Student: The target is a putative regulatory protein, TetR.

Its sequence is: MTSSTRRPRRTQAQRRDAARAAILETAVRLLAGGGYSNMTLADLGERAGYSRSLAAHYFGSKPKLLAAIIDHVRESSPPSMPDTLRGVGRIETEIIKFFDGLVTDAENIRAYIVIAHEAATSLPELLPMIHEQNVALRTRIEADLREGIRDGTVRPDLEPVSLSIAITTMIRGVAWEWFTDPNLDVMACRQAVLDQVRVLTATTT

The starting binder is: SPMREYVRKMYEWFRRVAEKLIRRAEAEGNEERAAHLREILEGLDEAYAAYRAGEVDEEAVLDYRDKIPPF

Backbone model:
């Protein structure tokens, strides 16, 4: 350690965590730019400022690296708004959380999209992790719709399962549009999605 | 308070993202972007300190979702 480490002794675990995080962040950036097929663990380690062997040491393989990135993206997600909301308010909270991540740290969302496509095509061993993420969000929104029906803030003639899928599709569709058009007004899209949820759930009387 | 905890967590998240973007700008040799992001980070820290002191409301911190540049 250099003179900058004369503070309380930094553990080997802390040094590994910093290096591992740097390699993961570099991998996220590369994936967000569409570089999966040409990515090697050796080049990744070097790009992150470490030895060519270090990424392989930590992750073992590209599929295992992608699995680690899914976990990293989840852990890097923005916090949820306070738990005092119910029904439609909770759905709006999930939408705001998605867009907070998209507008502030777009590379995480872009990397997730790339990995989801690989899971659907060349890396089916990743499908369970992608499915778990997708089902968790849909299930939460479905529960919020059912709660809103019970508390009278959502019209009772909706089908909550299919509507929860439609809602998650709207927010992911904005991310897809932004992936190909970086000048997209994402915050206007967020408002449009929130407005649509309110229209779709509004009681008519 | 649940709102005070949320603002704290959002502040910490904004800081982590800004620091990541600063590291990226520095690695790319983009000194102008790095300096701009450091000014944003300094403003965020000041806003959170003022929020904790009761001098501003939560919007002073939460509006940083619009100030951190997109990818």
């Amino acid at each position: 350690m250099t003179s900058s480490t004369r503070r309380p002794r930094r553990t080997q675990a802390q040094r590994r965590d910093a290096a591992r995080a740097a390699i993961l962040e570099t991998a996220v950036r590369l994936l967000a730019g569409g570089g999966y097929s040409n990515m090697t663990l050796a080049d990744l380690g070097e790009r992150a400022g470490y030895s060519r062997s270090l990424a392989a040491h930590y992750f073992g393989s590209k599929p295992k690296l992608l699995a680690a990135i899914i976990d990293h993206v989840r852990e890097s997600s923005p916090p949820s708004m306070p738990d005092t909301l119910r029904g439609v308010g909770r759905i709006e909270t999930e939408i705001i959380k998605f867009f907070d991540g998209l507008v502030t740290d777009a590379e995480n969302i872009r990397a997730y999209i790339v990995i989801a496509h690989e899971a659907a095509t060349s890396l089916p061993e990743l499908l369970p992790m992608i499915h778990e993420q997708n089902v968790a969000l849909r299930t939460r929104i479905e529960a919020d719709l059912r709660e809103g029906i019970r508390d009278g803030t959502v019209r009772p003639d909706l089908e909550p399962v299919s509507l929860s899928i439609a809602i998650t599709t709207m927010i992911r569709g904005v991310a897809w549009e932004w992936f190909t058009d970086p000048n997209l007004d994402v915050m206007a899209c967020r408002q449009a999605v929130l407005d649509q949820v309110r229209v779709l759930t509004a009681t008519t009387t | 308070s649940p709102m005070r905890e949320y603002v704290r967590k959002m502040y910490e998240w904004f800081r982590r993202v800004a620091e990541k973007l600063i590291r990226r700008a520095e690695a790319e040799g983009n000194e102008e972007r790095a300096a701009h992001l450091r000014e944003i980070l300094e403003g965020l820290d000041e806003a959170y300190a003022a929020y904790r002191a009761g001098e501003v409301d939560e919007e002073a911190v939460l509006d940083y979702r619009d100030k951190i540049p997109p990818f």

Tutor: Every structure and every effect on binding that we discuss is computed, with nothing measured in an experiment.

Student: What happens in the first trial, which changes the binder's Pro2 to Trp and Tyr6 to Ile?

Tutor: The pair is predicted to be severely damaging. In the starting binder, Tyr6 lies along the target loop from Pro79 to Pro82, and Pro2 rests against that same Pro82. The variant cannot be placed reliably. A branched isoleucine may cover the loop poorly, or tryptophan may crowd it. The starting binder remains the template, meaning the best design so far, on which each trial builds.

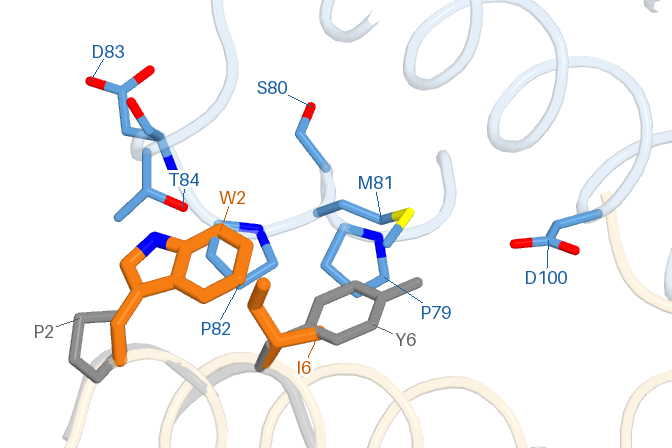
Pro2 to Trp and Tyr6 to Ile are overlaid on the template's pose near target Pro79 to Pro82, with old side chains gray, new ones orange and target residues blue. Only one of the repeated predictions is pictured each time, with dashes for its possible hydrogen bonds; a bond that most other predictions lack is treated as absent in the text.

Student: What about Trp13 to Gln together with Arg24 to Ala?

Tutor: That is predicted to be damaging. The template's Trp13, in helix 1, hydrogen-bonds to the backbone of target Ser76 and nestles among Ser77, Pro78, Pro79, Asp100, Gly101 and Thr104. Binder Arg24 forms a salt bridge with target Glu107. No dependable pose emerges, so I can only infer that glutamine fills the site poorly, while alanine cannot keep the bridge.

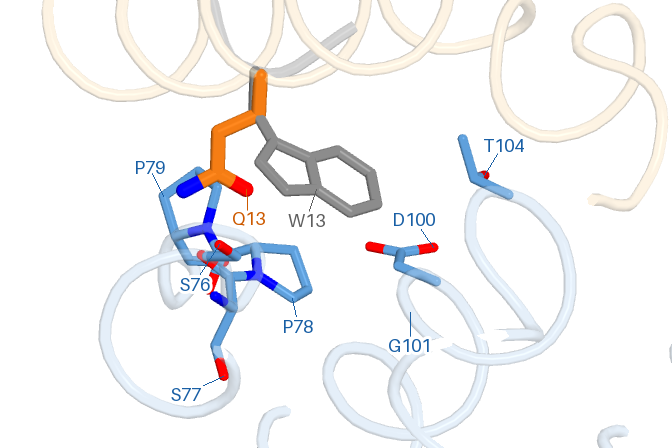
Trp13 to Gln is overlaid on the template's pose among target Ser76 to Pro79, Asp100, Gly101 and Thr104.

Student: And Tyr6 to His with Lys20 to Asn?

Tutor: These are predicted to be very damaging. The template's Lys20 leans on target Glu25 and pairs with Asp105, an acidic patch that suits a long, positive side chain. Asparagine lacks that charge, and histidine offers the target loop a smaller, more polar ring. Either could matter, but the variant's position is too uncertain to tell.

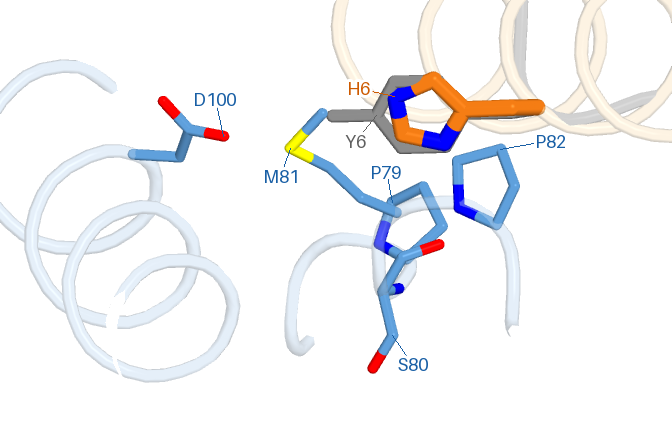
Tyr6 to His is superimposed on the template's pose beside target Pro79 to Pro82.

Student: How does Arg24 to Phe with Phe71 to Asp fare?

Tutor: This combination is predicted to be advantageous, and it becomes the template. Position 24 gives up its bridge to target Glu107 but now lies against Glu25 and Thr26 as well as Arg29. A neutral ring plausibly suits that arginine better than another positive charge does. In the binder's tail, position 71 lets go of target Ala106 and Glu107, and Pro70 leaves Trp178. Meanwhile, binder Glu28 pairs with target Arg29, and binder Ile68 and Pro69 make new contacts with Thr104. Neither mutation can take sole credit.

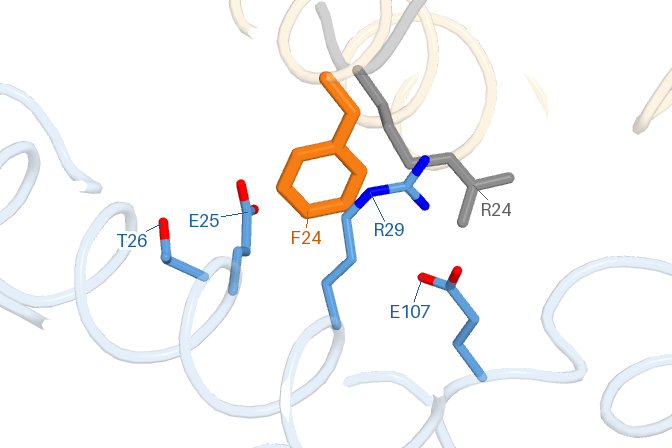
Arg24 to Phe is shown with target Glu25, Thr26, Arg29 and Glu107.

Student: What does Pro69 to Phe do on its own?

Tutor: It is predicted to be highly damaging. Pro69 sits in the tail against target Thr104, and the variant has no trustworthy placement. Proline restricts the backbone, so replacing it may loosen the tail, or the larger ring may simply not fit.

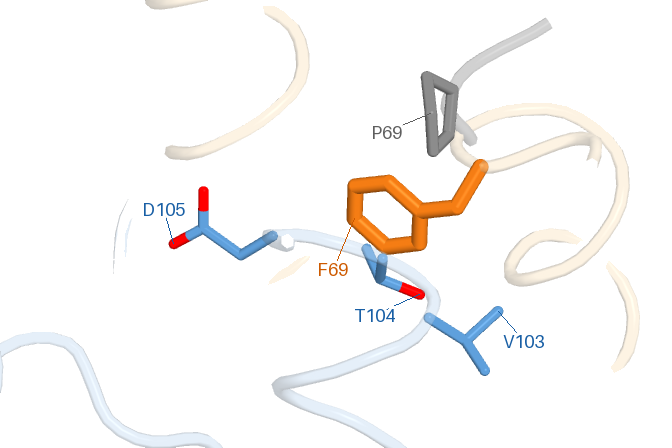
Pro69 to Phe is overlaid on the template's pose near target Val103, Thr104 and Asp105.

Student: And Phe14 to Ile, in helix 1?

Tutor: The mutation is predicted to be advantageous and is carried forward. Phe14 presses on target Thr104, whereas isoleucine only grazes it. Binder Ile68 and Pro69 also lose their contacts with that threonine, while binder Arg65 settles against target Asp100 and Asp71 gains a salt bridge to target Arg29. The benefit may come from this rearrangement, since the local contact does not explain it.

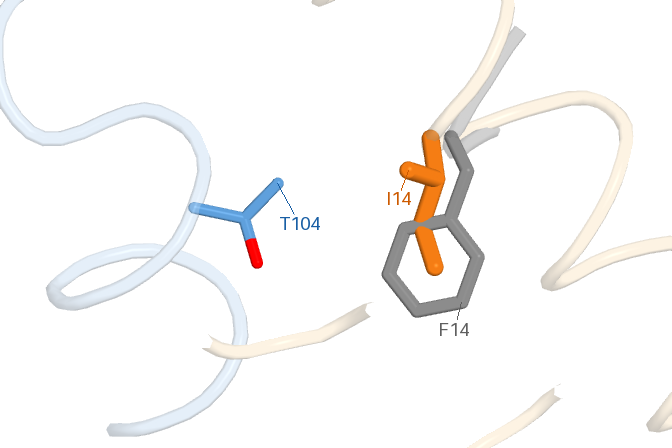
Phe14 to Ile is shown beside target Thr104.

Student: What comes of Glu28 to Asp with Leu62 to Ala?

Tutor: Together they are predicted to be severely damaging. Asp28 keeps the bridge to target Arg29, position 62 has no lasting target contact before or after, and binder Met3 even gains a contact with target Pro82. The contacts leave this unexplained. Leu62 might support the binder's own fold from helix 3.

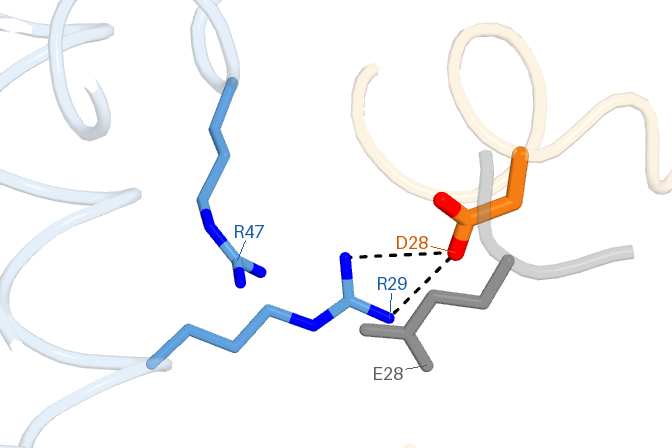
Glu28 to Asp appears with target Arg29 and Arg47.

Student: How about Met10 to Arg and Glu28 to Lys?

Tutor: The prediction is that they are strongly damaging. The template's Met10 makes a nonpolar contact with target Pro79, and its Glu28 attracts target Arg29. The variant has no reliable pose, but a charge against the proline and a lysine facing the arginine are both plausible liabilities.

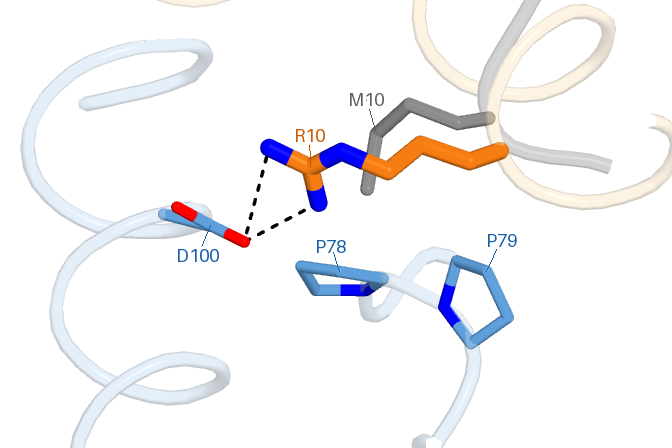
Met10 to Arg is shown near target Pro78, Pro79 and Asp100.

Student: What if a trial combines Phe24 to Arg with Glu28 to Asp?

Tutor: That is predicted to be damaging. Arg24 recovers its bridge to target Glu107, but loses the ring's contacts with Glu25 and Thr26 and brings positive charge close to Arg29. Binder Asp28 still pairs with that arginine, though Asp71 no longer does. This fits a preference for a neutral ring at 24, without isolating it.

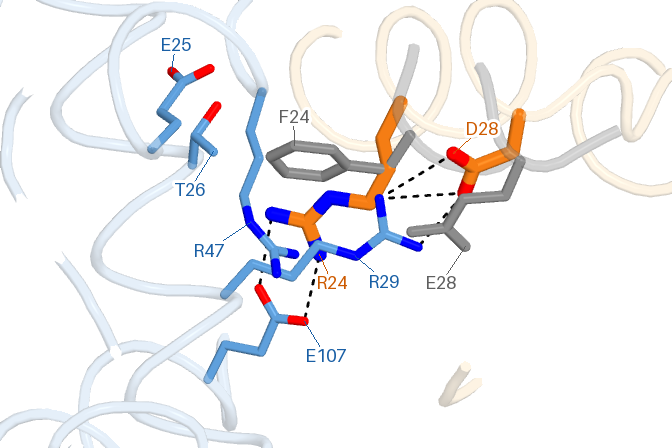
Phe24 to Arg and Glu28 to Asp appear with target Glu25, Thr26, Arg29 and Glu107.

Student: What is the effect of Arg65 to Lys?

Tutor: It is predicted to be damaging. From helix 3, both side chains form a salt bridge with target Asp100. Lysine touches target Thr104, but the backbone hydrogen bond to it disappears, and binder Trp13 loses contact with Asp100. Charge alone seems insufficient, so arginine's reach and broad, flat tip may matter.

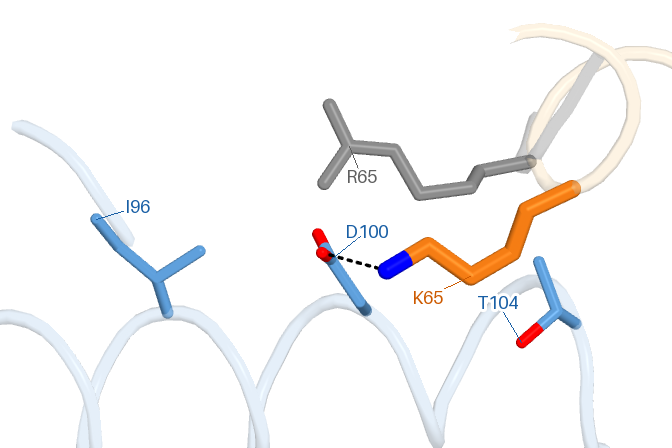
Arg65 to Lys is shown with target Ile96, Asp100 and Thr104.

Student: And Leu21 to Lys with Asp66 to Phe?

Tutor: These are predicted to be advantageous, and both enter the template. Asp66 touches target Val103, while Phe66 reaches Met187 too, and both are nonpolar partners suited to a ring. Position 21 stays marginal, brushing target Thr104 and Asp105 instead of Arg29 and Glu107. In the tail, Ile68 regains target Thr104 and Asp71 meets Glu107. The added hydrophobic packing is an appealing explanation, although neither mutation is tested alone.

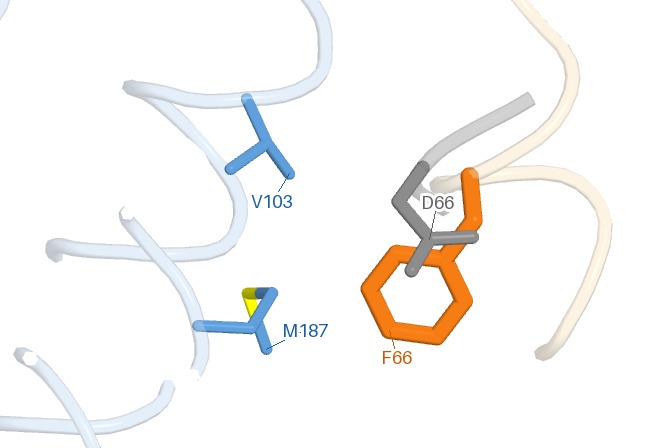
Asp66 to Phe is shown beside target Val103 and Met187.

Student: How does this template respond to Tyr6 to Ile and Lys20 to Asn?

Tutor: The pair is predicted to be very damaging. It removes both the ring lying on the target's Pro79 to Pro82 loop and the charge paired with Asp105. The variant cannot be positioned with confidence, which suggests that the gains elsewhere do not cover these losses.

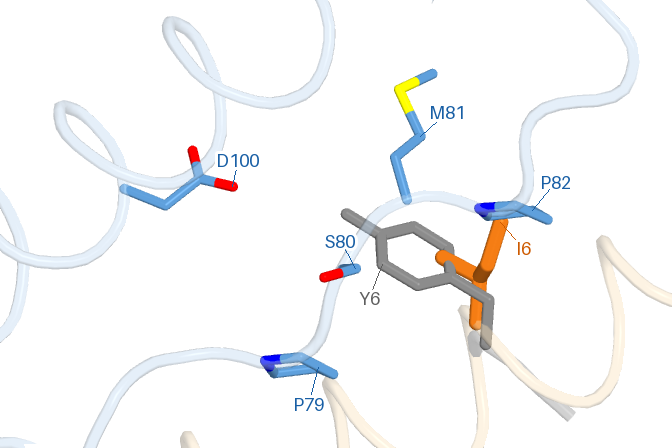
Tyr6 to Ile is overlaid on the template's pose along target Pro79 to Pro82.

Student: What about Gly43 to Ala?

Tutor: It is predicted to be tolerated, with essentially no change. This helix 2 position makes no persistent contact with the target in either form. Alanine generally favors helices more than glycine does, but no benefit shows here, so the template keeps glycine.

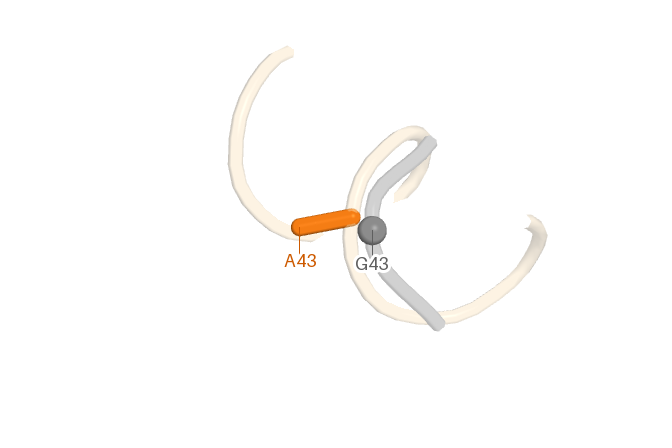
Gly43 to Ala is shown with no target residue close enough to draw.

Student: What does Glu28 to Asp do by itself?

Tutor: Alone, it is predicted to be tolerated, leaving the design about level. The shorter acid still reaches target Arg29, although binder Asp71 loses its bridge there. The template keeps Glu28. This points toward Leu62 to Ala and Phe24 to Arg as the costly mutations in the earlier pairs, with the caution that the template has since changed.

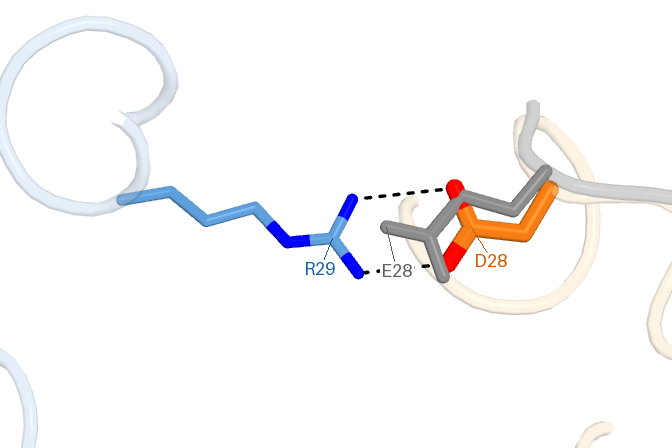
Glu28 to Asp is shown facing target Arg29.

Student: And Asp71 to His?

Tutor: That is predicted to be tolerated, making no clear difference, so Asp71 stays. Aspartate pairs with target Arg29 but also sits against the like-charged Glu107. Histidine lies on target Phe179 instead, while binder Pro70 meets target Val103 and Trp178 and forms a backbone hydrogen bond with Ala106. The tail seems to have alternative arrangements of similar worth.

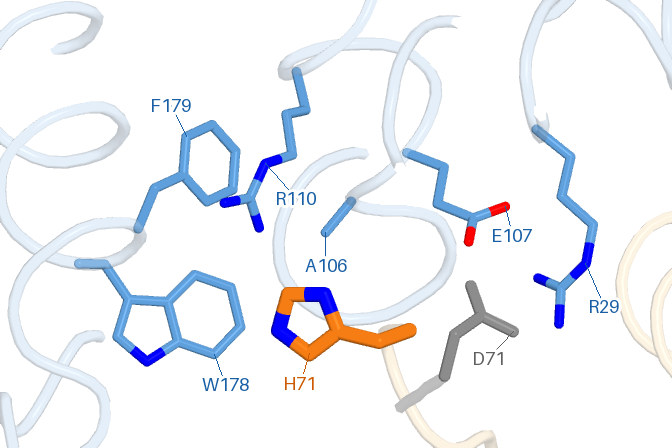
Asp71 to His appears among target Arg29, Ala106, Glu107, Trp178 and Phe179.

Student: What happens with Tyr6 to Ser?

Tutor: Serine is predicted to be damaging. It retains contact with target Met81 and Pro82 but loses Pro79 and Ser80, and a new contact from binder Leu62 to Met81 does not compensate. This trial isolates position 6 and supports the idea that tyrosine's broad ring is useful because it spans the loop.

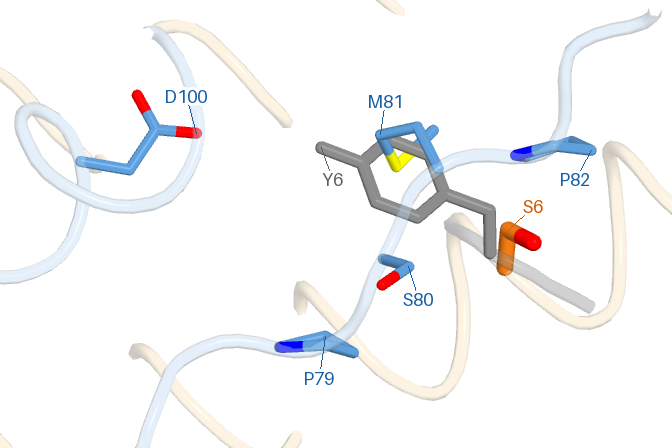
Tyr6 to Ser is shown beside target Pro79 to Pro82.

Student: How do Lys9 to Glu and Arg65 to Ala turn out?

Tutor: They are predicted to be damaging. Position 9 touches target Pro79 either way. Ala65 keeps the backbone hydrogen bond to target Thr104 but loses both the packing and the salt bridge with Asp100. That loss is the visible suspect, though the charge reversal at 9 may contribute.

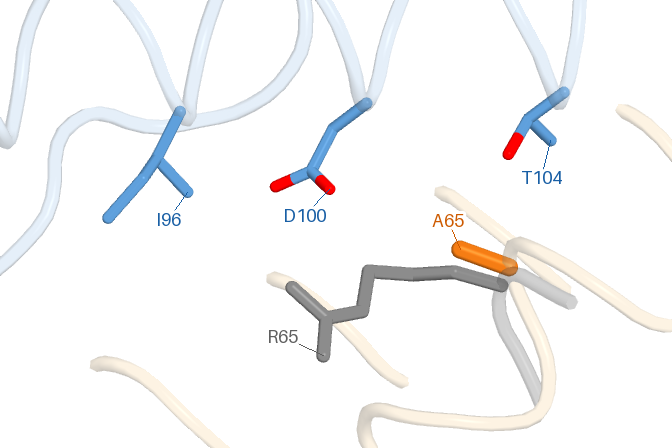
Arg65 to Ala is shown with target Ile96, Asp100 and Thr104.

Student: And Lys20 to Asn with Lys21 to His?

Tutor: This pairing is predicted to be damaging. Asn20 still touches target Glu25 but has no salt bridge to Asp105. Position 21 shifts from skimming target Thr104 and Asp105 to skimming Glu107, and the binder's Ile68 and Asp71 lose their packing on Thr104 and Glu107, respectively. Removing two lysines near an acidic patch probably weakens the attraction, though their shares cannot be separated.

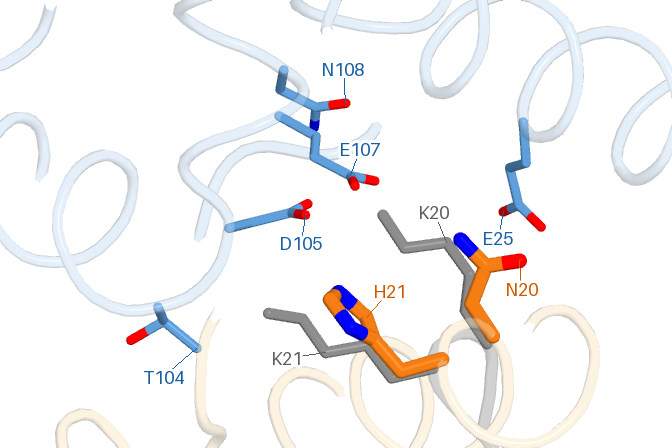
Lys20 to Asn and Lys21 to His appear with target Glu25, Thr104, Asp105 and Glu107.

Student: Which design is best overall?

Tutor: It carries Phe14 to Ile, Leu21 to Lys, Arg24 to Phe, Asp66 to Phe and Phe71 to Asp. Together these are predicted to be strongly advantageous over the start, and the interface is modelled with confidence.

Its sequence is: SPMREYVRKMYEWIRRVAEKKIRFAEAEGNEERAAHLREILEGLDEAYAAYRAGEVDEEAVLDYRFKIPPD

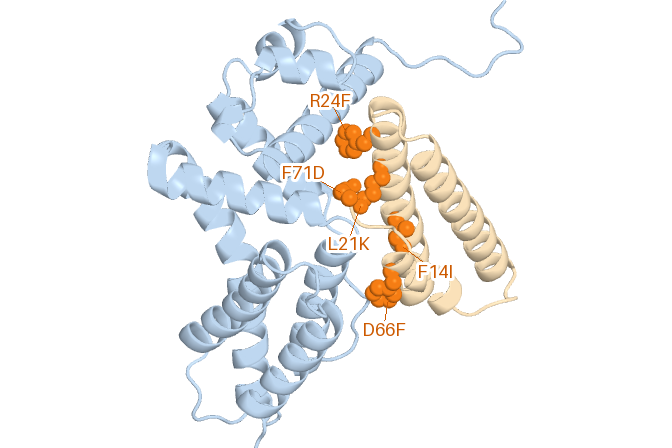
The whole final complex shows the target in pale blue and the binder in pale orange, with side chains that differ from the start as orange spheres.

Student: So what does this target want from a binder?

Tutor: The predictions favor broad aromatic and nonpolar side chains along the target's proline-rich loop, supplied by binder Tyr6, Met10 and Trp13. They favor complementary charges too: binder Lys20 for target Asp105, an acid at 28 for target Arg29, and specifically arginine at 65 for target Asp100. Phenylalanine appears to suit position 24, against target Glu25, Thr26 and Arg29, and position 66, against Val103 and Met187. Near target Thr104, isoleucine is preferred to phenylalanine at 14. The evidence is most direct at 6, 14, 65 and 69, while the other preferences rest largely on paired mutations.

Binder positions 43 and 71 allow some latitude. The predictions argue against shrinking the aromatic anchors, removing the charges that face the target's aspartates, placing positive charge beside its Arg29, or putting a bulky ring in place of binder Pro69. Trimming binder Leu62 also looks risky, even though it has no stable contact with the target.